# Interface substitutions in a minibinder for the acetolactate synthase 2 small subunit

The starting design was a 91-residue minibinder that laid one strand and one helix against the small subunit of acetolactate synthase 2 from Gammaproteobacteria. All structures and outcomes here were predicted computationally, and none was checked by experiment.

Target sequence: MAHYQLTIKANKRPETLERILRVIRHRGFEVKSLNVEENDTVFDLKLTLTSQRPLSLLTHQLDKLFDVIEIN

Starting binder: PPTRFEAEAGGLTFDIPVRVVREENGPRAVFTLRVRDEDDGSEVVVTVRARVSRAADTFRQILRQFLGDRGAEIEEIARRFEAAVEERLAQ

Predicted starting complex, target first:
Amino acid sequence: MAHYQLTIKANKRPETLERILRVIRHRGFEVKSLNVEENDTVFDLKLTLTSQRPLSLLTHQLDKLFDVIEIN
Amino acid sequence: PPTRFEAEAGGLTFDIPVRVVREENGPRAVFTLRVRDEDDGSEVVVTVRARVSRAADTFRQILRQFLGDRGAEIEEIARRFEAAVEERLAQ
């Protein structure tokens, strides 16, 4: 079991948070904490995750989402 | 000081403190959803800082992740959230 921290910057559309969180779960990652900052232009997300899978599996899939601007 | 409320739905318990912070660009809702699974005791903590005008939509997006298609329960909890925000704005 590994513990990860991930920062995501994303466009603010009605389904953005749901879609990001759904991808995380679908790829076998569990969200333990989420910090959301909504501002004029974006959502800034900070997540802690657990999984038995490598993080790159998740970040490759998140990069494919249209609304995801940046992942660190 | 937050206005705090608790809710239960879908086998989960929610503990939700809500504050409003006044900033140069307008008021911000600052709130937490502490979500505990009643079956296994696991907990997820979501913290949010959002403009008051966007807070309810942001809250609903997060709540849908936990409650899915339980729309009536989502709207009831969101109504309580909105009341908490309005209470803090009046302070």

Binder strand 4 paired with a target strand, with backbone hydrogen bonds running from V45, T47 and R49 to target K32, L34, V36 and E38. Between these, binder V46 and V48 rested on target L34 and V36. Binder helix 1 set Q61, I62, R64 and Q65 against target L17, E18 and L21. Each round modified the template, meaning the best design up to that point.

## The loop, strand 4 and helix 1

Round 1. Predicted binding by the R54->N variant surpassed that of the starting design. In the binder loop, arginine had leaned on target E38; asparagine kept that contact and added a hydrogen bond. A shorter, uncharged side chain may have suited a site that also lay near target K12. This variant became the template.

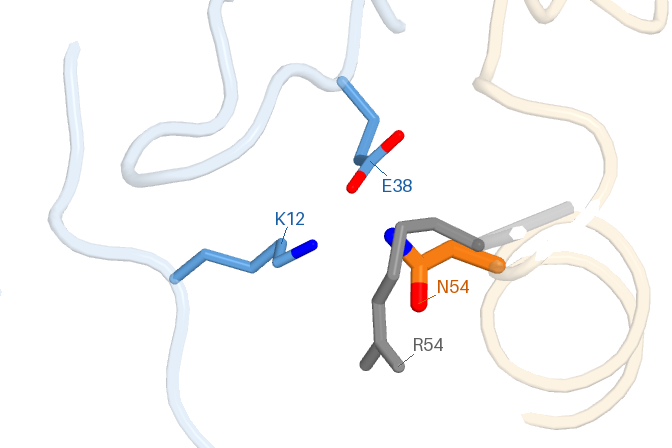
R54->N beside target K12 and E38, with the old side chain in gray, the new one in orange and target residues in blue. Each close-up shows one of several predicted models, with close polar atoms joined by dashes; the text follows the consensus of the predictions, so the two can differ.

Round 2. Evaluated V44->T. Predicted verdict: neutral. Threonine, close to valine in size and branching, preserved the contact between strand 4 and target V31 and added a hydrogen bond to that residue's backbone. The extra bond brought no evident benefit, and V44 stayed.

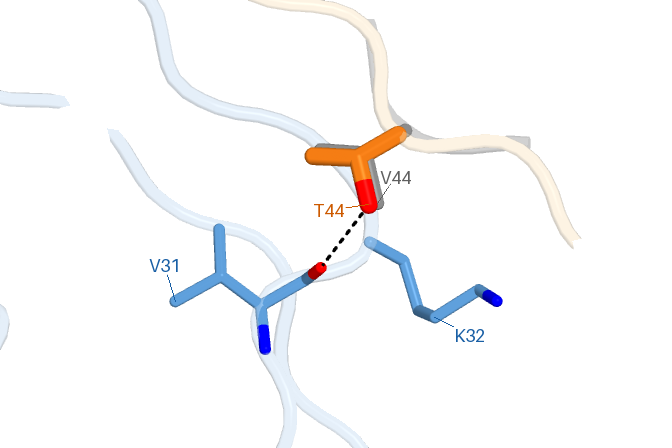
V44->T with target V31 and K32.

Round 3. Judged against the template, the R64->K variant's modelled hold on the target was neither firmer nor looser. Both side chains reached from helix 1 to lie against target E18 and form a salt bridge, so either positive group seemed adequate. R64 was retained.

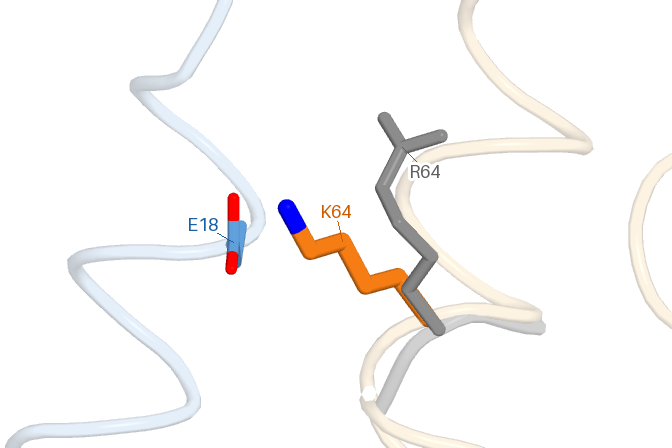
R64->K next to target E18.

Round 4. The binder received V44->F, and the predicted outcome was a decline in binding. Valine had touched target V31, whereas the ring spread over V31, K32 and S33. Binder R28 and Q61 gained contacts, but V45 lost its backbone bond to target K32 and R64 its packing against target E18. The bulk may have disturbed how the strand sat, and it was not kept.

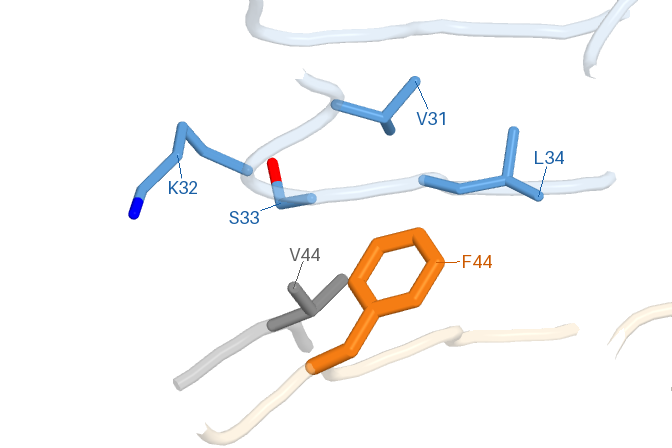
V44->F alongside target V31, K32, S33 and L34.

Round 5. Assessed the V48->L variant; predicted verdict strongly detrimental. Leucine met target V36 from the middle of strand 4, as valine had, and binder T58 gained a contact with target F43. The contacts did not explain so large a loss. Possibly the site needed valine's smaller size or its greater preference for strands. V48 remained.

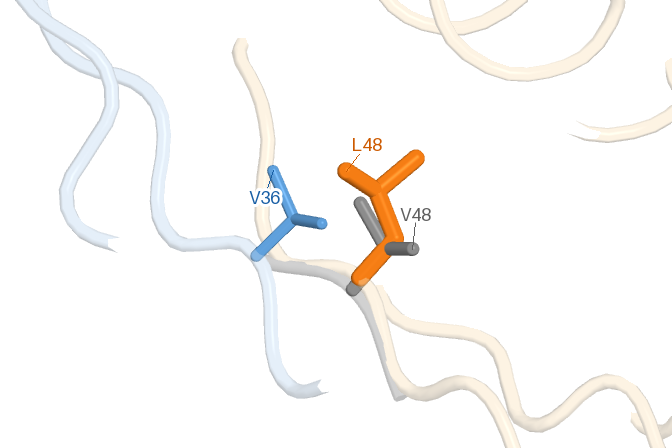
V48->L opposite target V36.

## Around target E37 and E38

Round 6. Introducing R28->N + V44->W + R51->H gave a large decline in predicted binding. On binder strand 3, N28 lost the arginine's hydrogen bond to the target E38 backbone. W44 left target V31 for E30 and K32. H51 kept a backbone bond to target E38 and no longer put a like charge near K12, but gave up salt bridges to E38 and D40. Lost charge pairing and added bulk were both plausible causes, and the set was dropped.

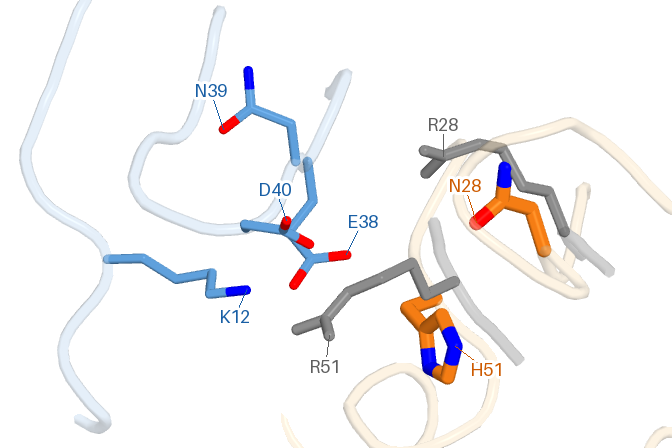
R51->H and R28->N with target K12, E38, N39 and D40.

Round 7. Computed binding by the R49->K + A50->E + Q61->V variant trailed far behind that of the template. K49 kept the strand pairing without the salt bridge to target E37. Where alanine had fitted against target E38, E50 brought a like charge, although it also paired with target K12; binder N54 lost its contacts with E38. V61 could not make glutamine's hydrogen bond to the target L17 backbone. Any of the three might have contributed, and none was kept.

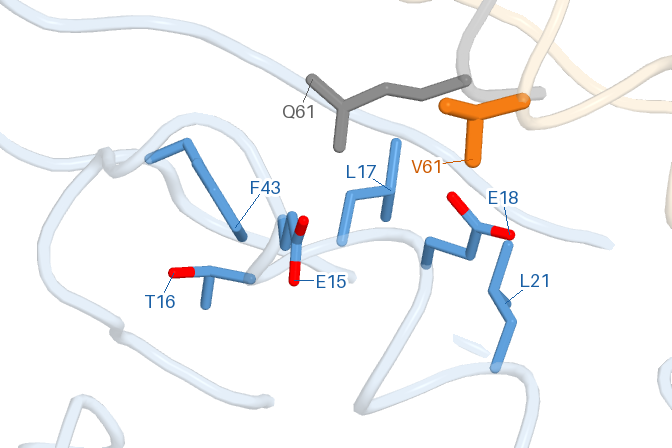
Q61->V among target E15, T16, L17, E18, L21 and F43.

Round 8. Evaluated R28->M + R49->E + I62->M. Predicted verdict: loss. The binder shifted along the target strand, so that E49 paired with target L34 and V36 where R49 had paired with V36 and E38. M28 lost the bond to the target E38 backbone, and position 62 moved from target L17 to L21. Repulsion between E49 and target E37 may have encouraged the slip, though this was not isolated. The template stood.

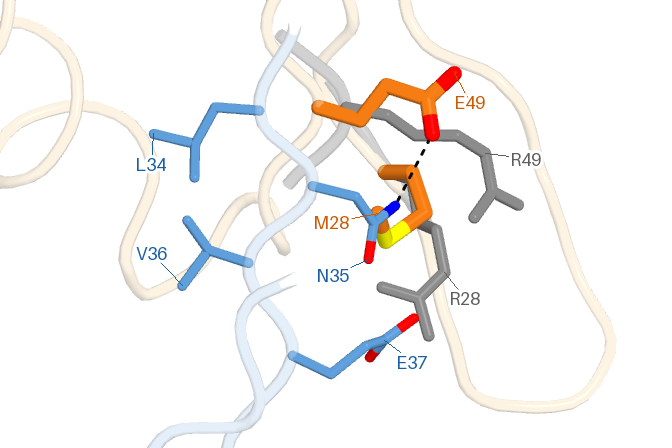
R49->E and R28->M near target L34, N35, V36 and E37, with the old binder laid onto the new pose.

Round 9. Compared with the template, the T47->K variant was expected to hold the target about as firmly. The backbone bonds to target L34 and V36 survived the change of side chain. Binder R49 lost its salt bridge to target E37, which suggested that this pair was dispensable. Lysine was not adopted.

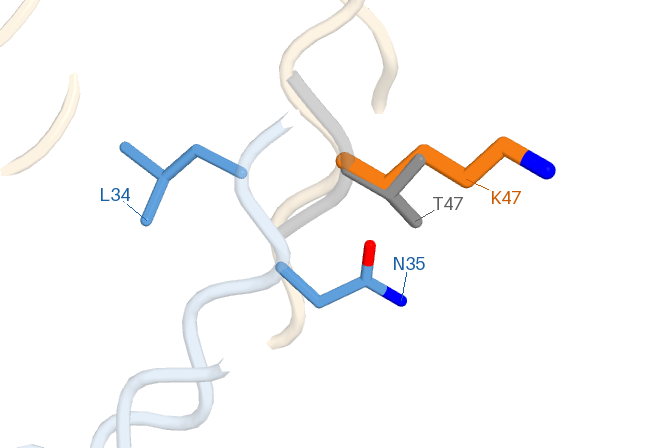
T47->K beside target L34 and N35.

Round 10. The change was R28->Y + E43->A + N54->R, and modelled binding declined. Y28 only grazed target E38, without the former backbone bond, and position 43 stayed at the fringe of target K32. The restored R54 exchanged asparagine's hydrogen bond for a salt bridge to target E38, but put positive charge near target K12. This agreed with round 1, although the other substitutions could have shared the cost. None was carried forward.

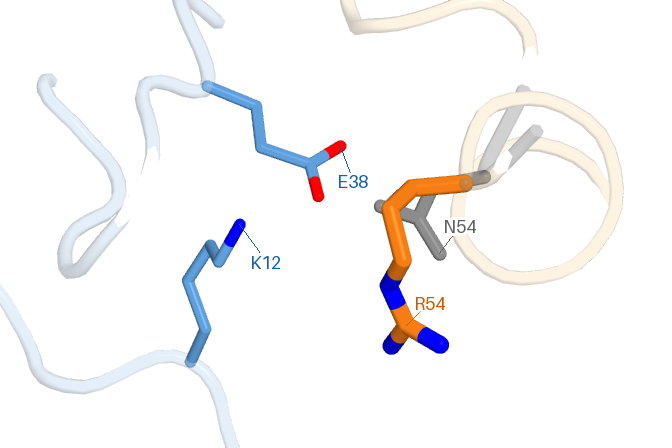
N54->R with target K12 and E38.

## The start of strand 4 and the helix face

Round 11. Assessed the V45->L variant; predicted verdict inconsequential. Both residues bonded to target K32 and L34 through the main chain, which probably made the choice of side chain unimportant. The template kept valine.

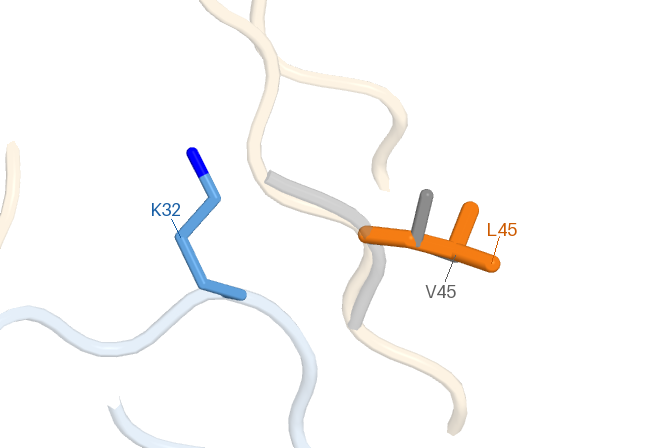
V45->L near target K32.

Round 12. Introducing I62->L produced no appreciable shift in computed binding. Leucine covered target L17 as isoleucine had, so this hydrophobic helix contact appeared to accept either branching pattern. I62 stayed.

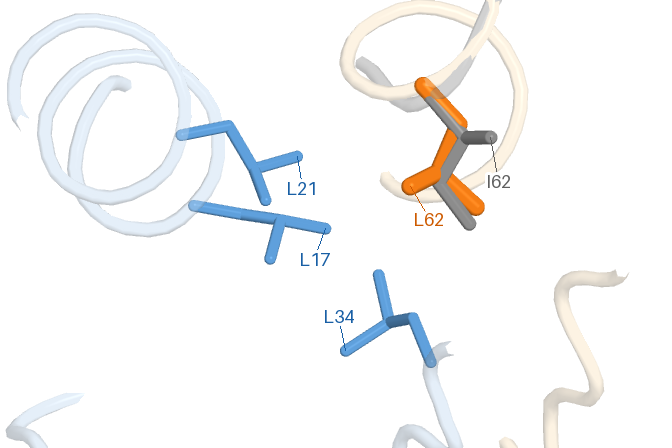
I62->L facing target L17, L21 and L34.

Round 13. Predicted binding by the V45->R + N54->L + R64->P variant resembled that of the template. R45 preserved the strand pairing. L54 touched target E38 without the hydrogen bond, and P64 touched target E18 without the salt bridge, while binder Q61 gained a bond to the target T16 backbone. Either the lost interactions mattered little or the effects offset each other. The template was unchanged.

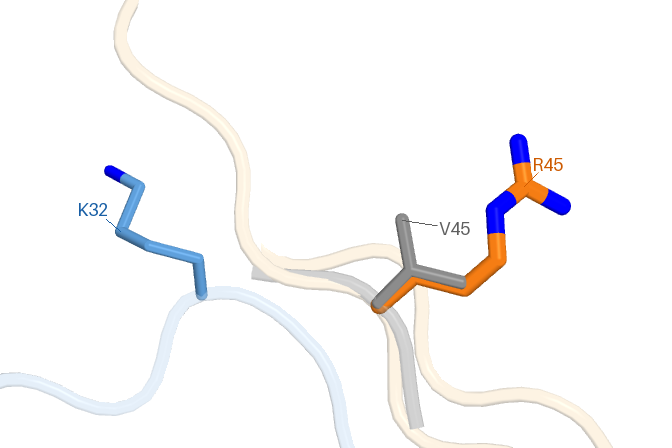
V45->R next to target K32.

Round 14. Evaluated E43->Y + V46->R + T47->I. Predicted verdict: heavy loss. The variant could not be placed reliably on the target, so its contacts were unknown. In the template, V46 had rested on target L34, and forcing a long, charged arginine into that hydrophobic contact was a plausible but unproven cause. The set was discarded.

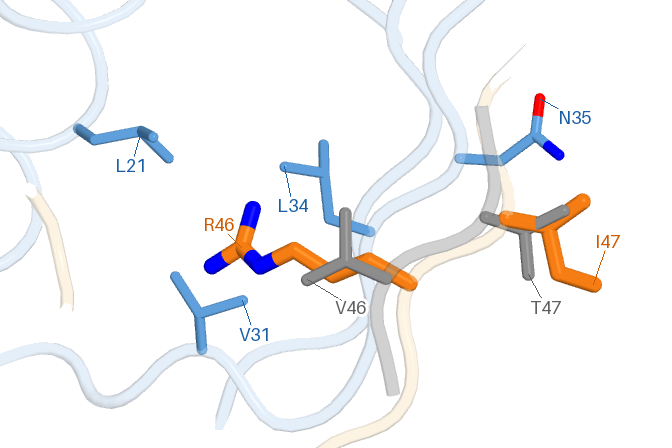
T47->I and V46->R laid onto the template's pose, with target L21, V31, L34 and N35.

Round 15. Against the template, the E43->L + I62->M + Q65->R variant's modelled grip was much looser. L43, like glutamate, hardly reached target K32. M62 extended from target L17 to L21 and L34 as well, and R65 kept glutamine's contact with L21. These contacts offered no clear explanation; crowding by methionine or positive charge near target R25 were possibilities. Nothing was retained.

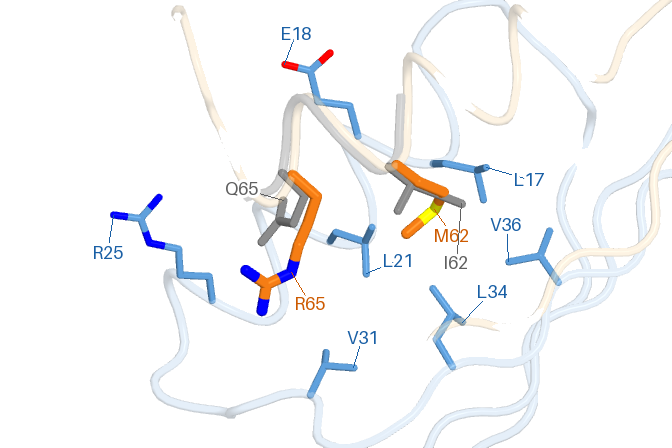
Q65->R and I62->M with target residues including L17, L21, R25 and L34.

Round 16. The binder received V46->R + N54->D + R64->K, and predicted binding fell steeply. No dependable bound arrangement emerged to compare with the template's contacts at target L34, E38 and E18. R64->K alone had been neutral, so suspicion fell on R46, shared with round 14, and on placing an aspartate beside target E38. The template stayed as it was.

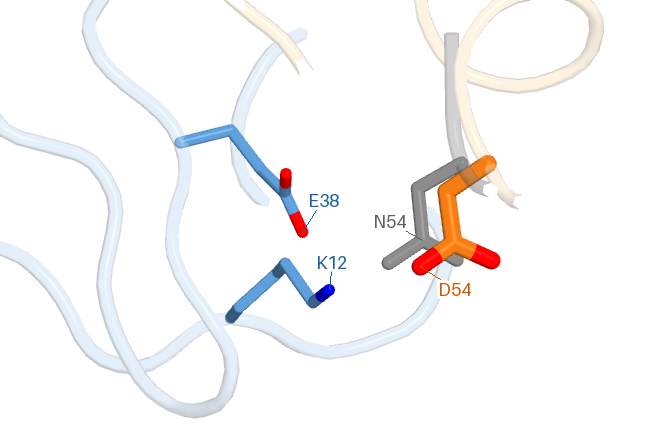
N54->D laid onto the template's pose, with target K12 and E38.

Round 17. Assessed the E43->F variant; predicted verdict detrimental. Both side chains merely brushed target K32, so the contacts left the loss unexplained. Replacing a charged residue with a hydrophobic ring that had little to rest on may have been unfavorable. E43 was kept.

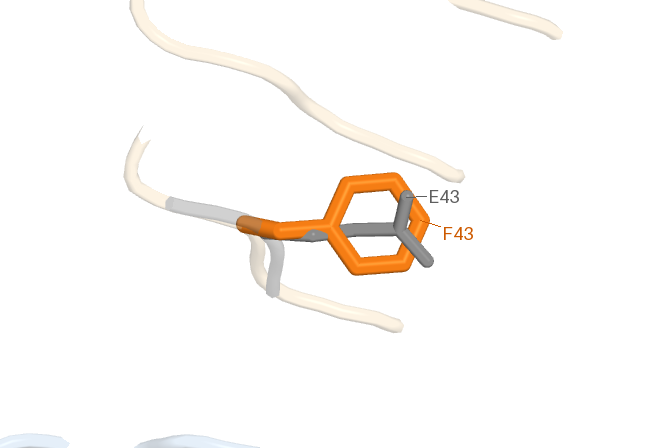
E43->F, with no target residue close enough to be drawn.

Round 18. Introducing V45->I left expected binding about where it was. The backbone bond to target L34 persisted while the one to K32 was lost, suggesting some slack at this end of the pairing. Losing that same bond was therefore unlikely to explain round 4 by itself. V45 remained.

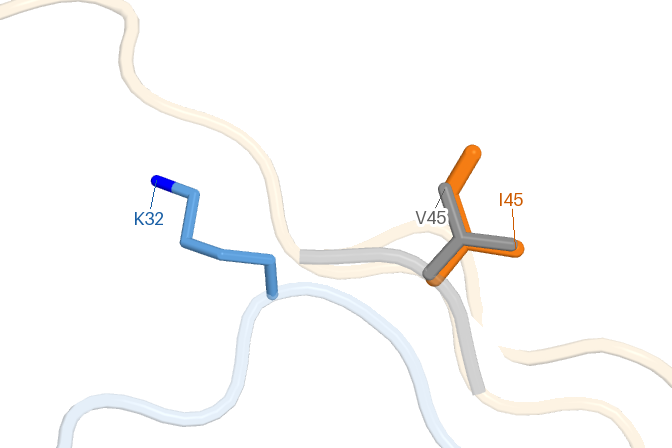
V45->I beside target K32.

Round 19. Predicted binding by the T47->N + D57->N + Q65->Y variant far surpassed that of the template. N47 kept its backbone pairing and added a hydrogen bond to target N35. On helix 1, D57 had made no lasting contact, whereas N57, whose amide can donate a hydrogen bond, reached the target P14 backbone. Y65 kept the contact with target L21 and extended to R25, with both packing and a backbone hydrogen bond. Its ring plausibly suited the leucine and the arginine's long carbon chain. Binder Q61 also gained a bond to the target T16 backbone. No single substitution could be credited, and all three were adopted.

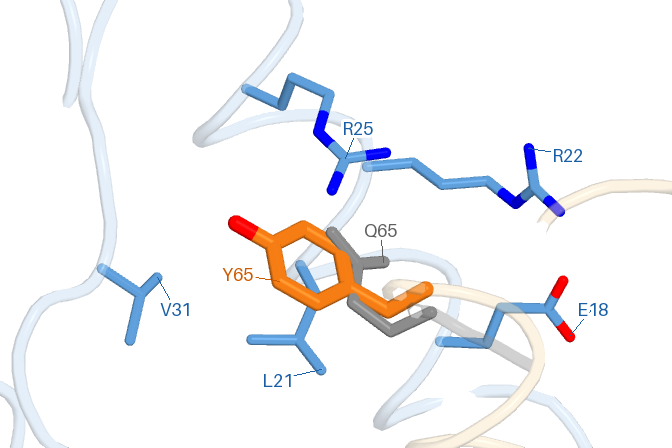
Q65->Y among target E18, L21, R22, R25 and V31.

## The whole interface

The best design carried T47->N + R54->N + D57->N + Q65->Y. It was predicted to bind far better than the starting design, and its interface was modelled with confidence.

Final binder: PPTRFEAEAGGLTFDIPVRVVREENGPRAVFTLRVRDEDDGSEVVVNVRARVSNAANTFRQILRYFLGDRGAEIEEIARRFEAAVEERLAQ

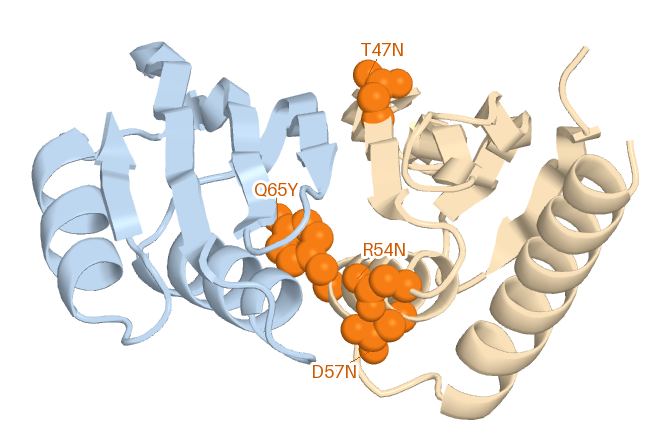
The final complex, with the target in pale blue, the binder in pale orange and side chains that differ from the start as orange spheres.

The predictions favored a binder strand paired through positions 45, 47 and 49 with the target strand from K32 to E38. Binder positions 45 and 47 accepted varied side chains, while the packing positions favored compact ones: valine or threonine at 44, and valine at 46 and 48. Near target K12, E38 and D40, the best arrangement had binder A50, R51 and an uncharged N54.

On the binder helix, the predictions favored Q61 bonding to the target backbone, isoleucine or leucine at 62 against target L17, and either arginine or lysine at 64, although that charge did not appear essential. Binder N47, N57 and Y65 were favored as a set.

The clearest things to avoid in the binder, each predicted to weaken binding alone, were leucine at 48 and phenylalanine at 43 or 44. Arginine at 46, acids at 49, 50 or 54, methionine at 62 and replacement of R28 or R51 also looked unfavorable, but were seen only in combinations.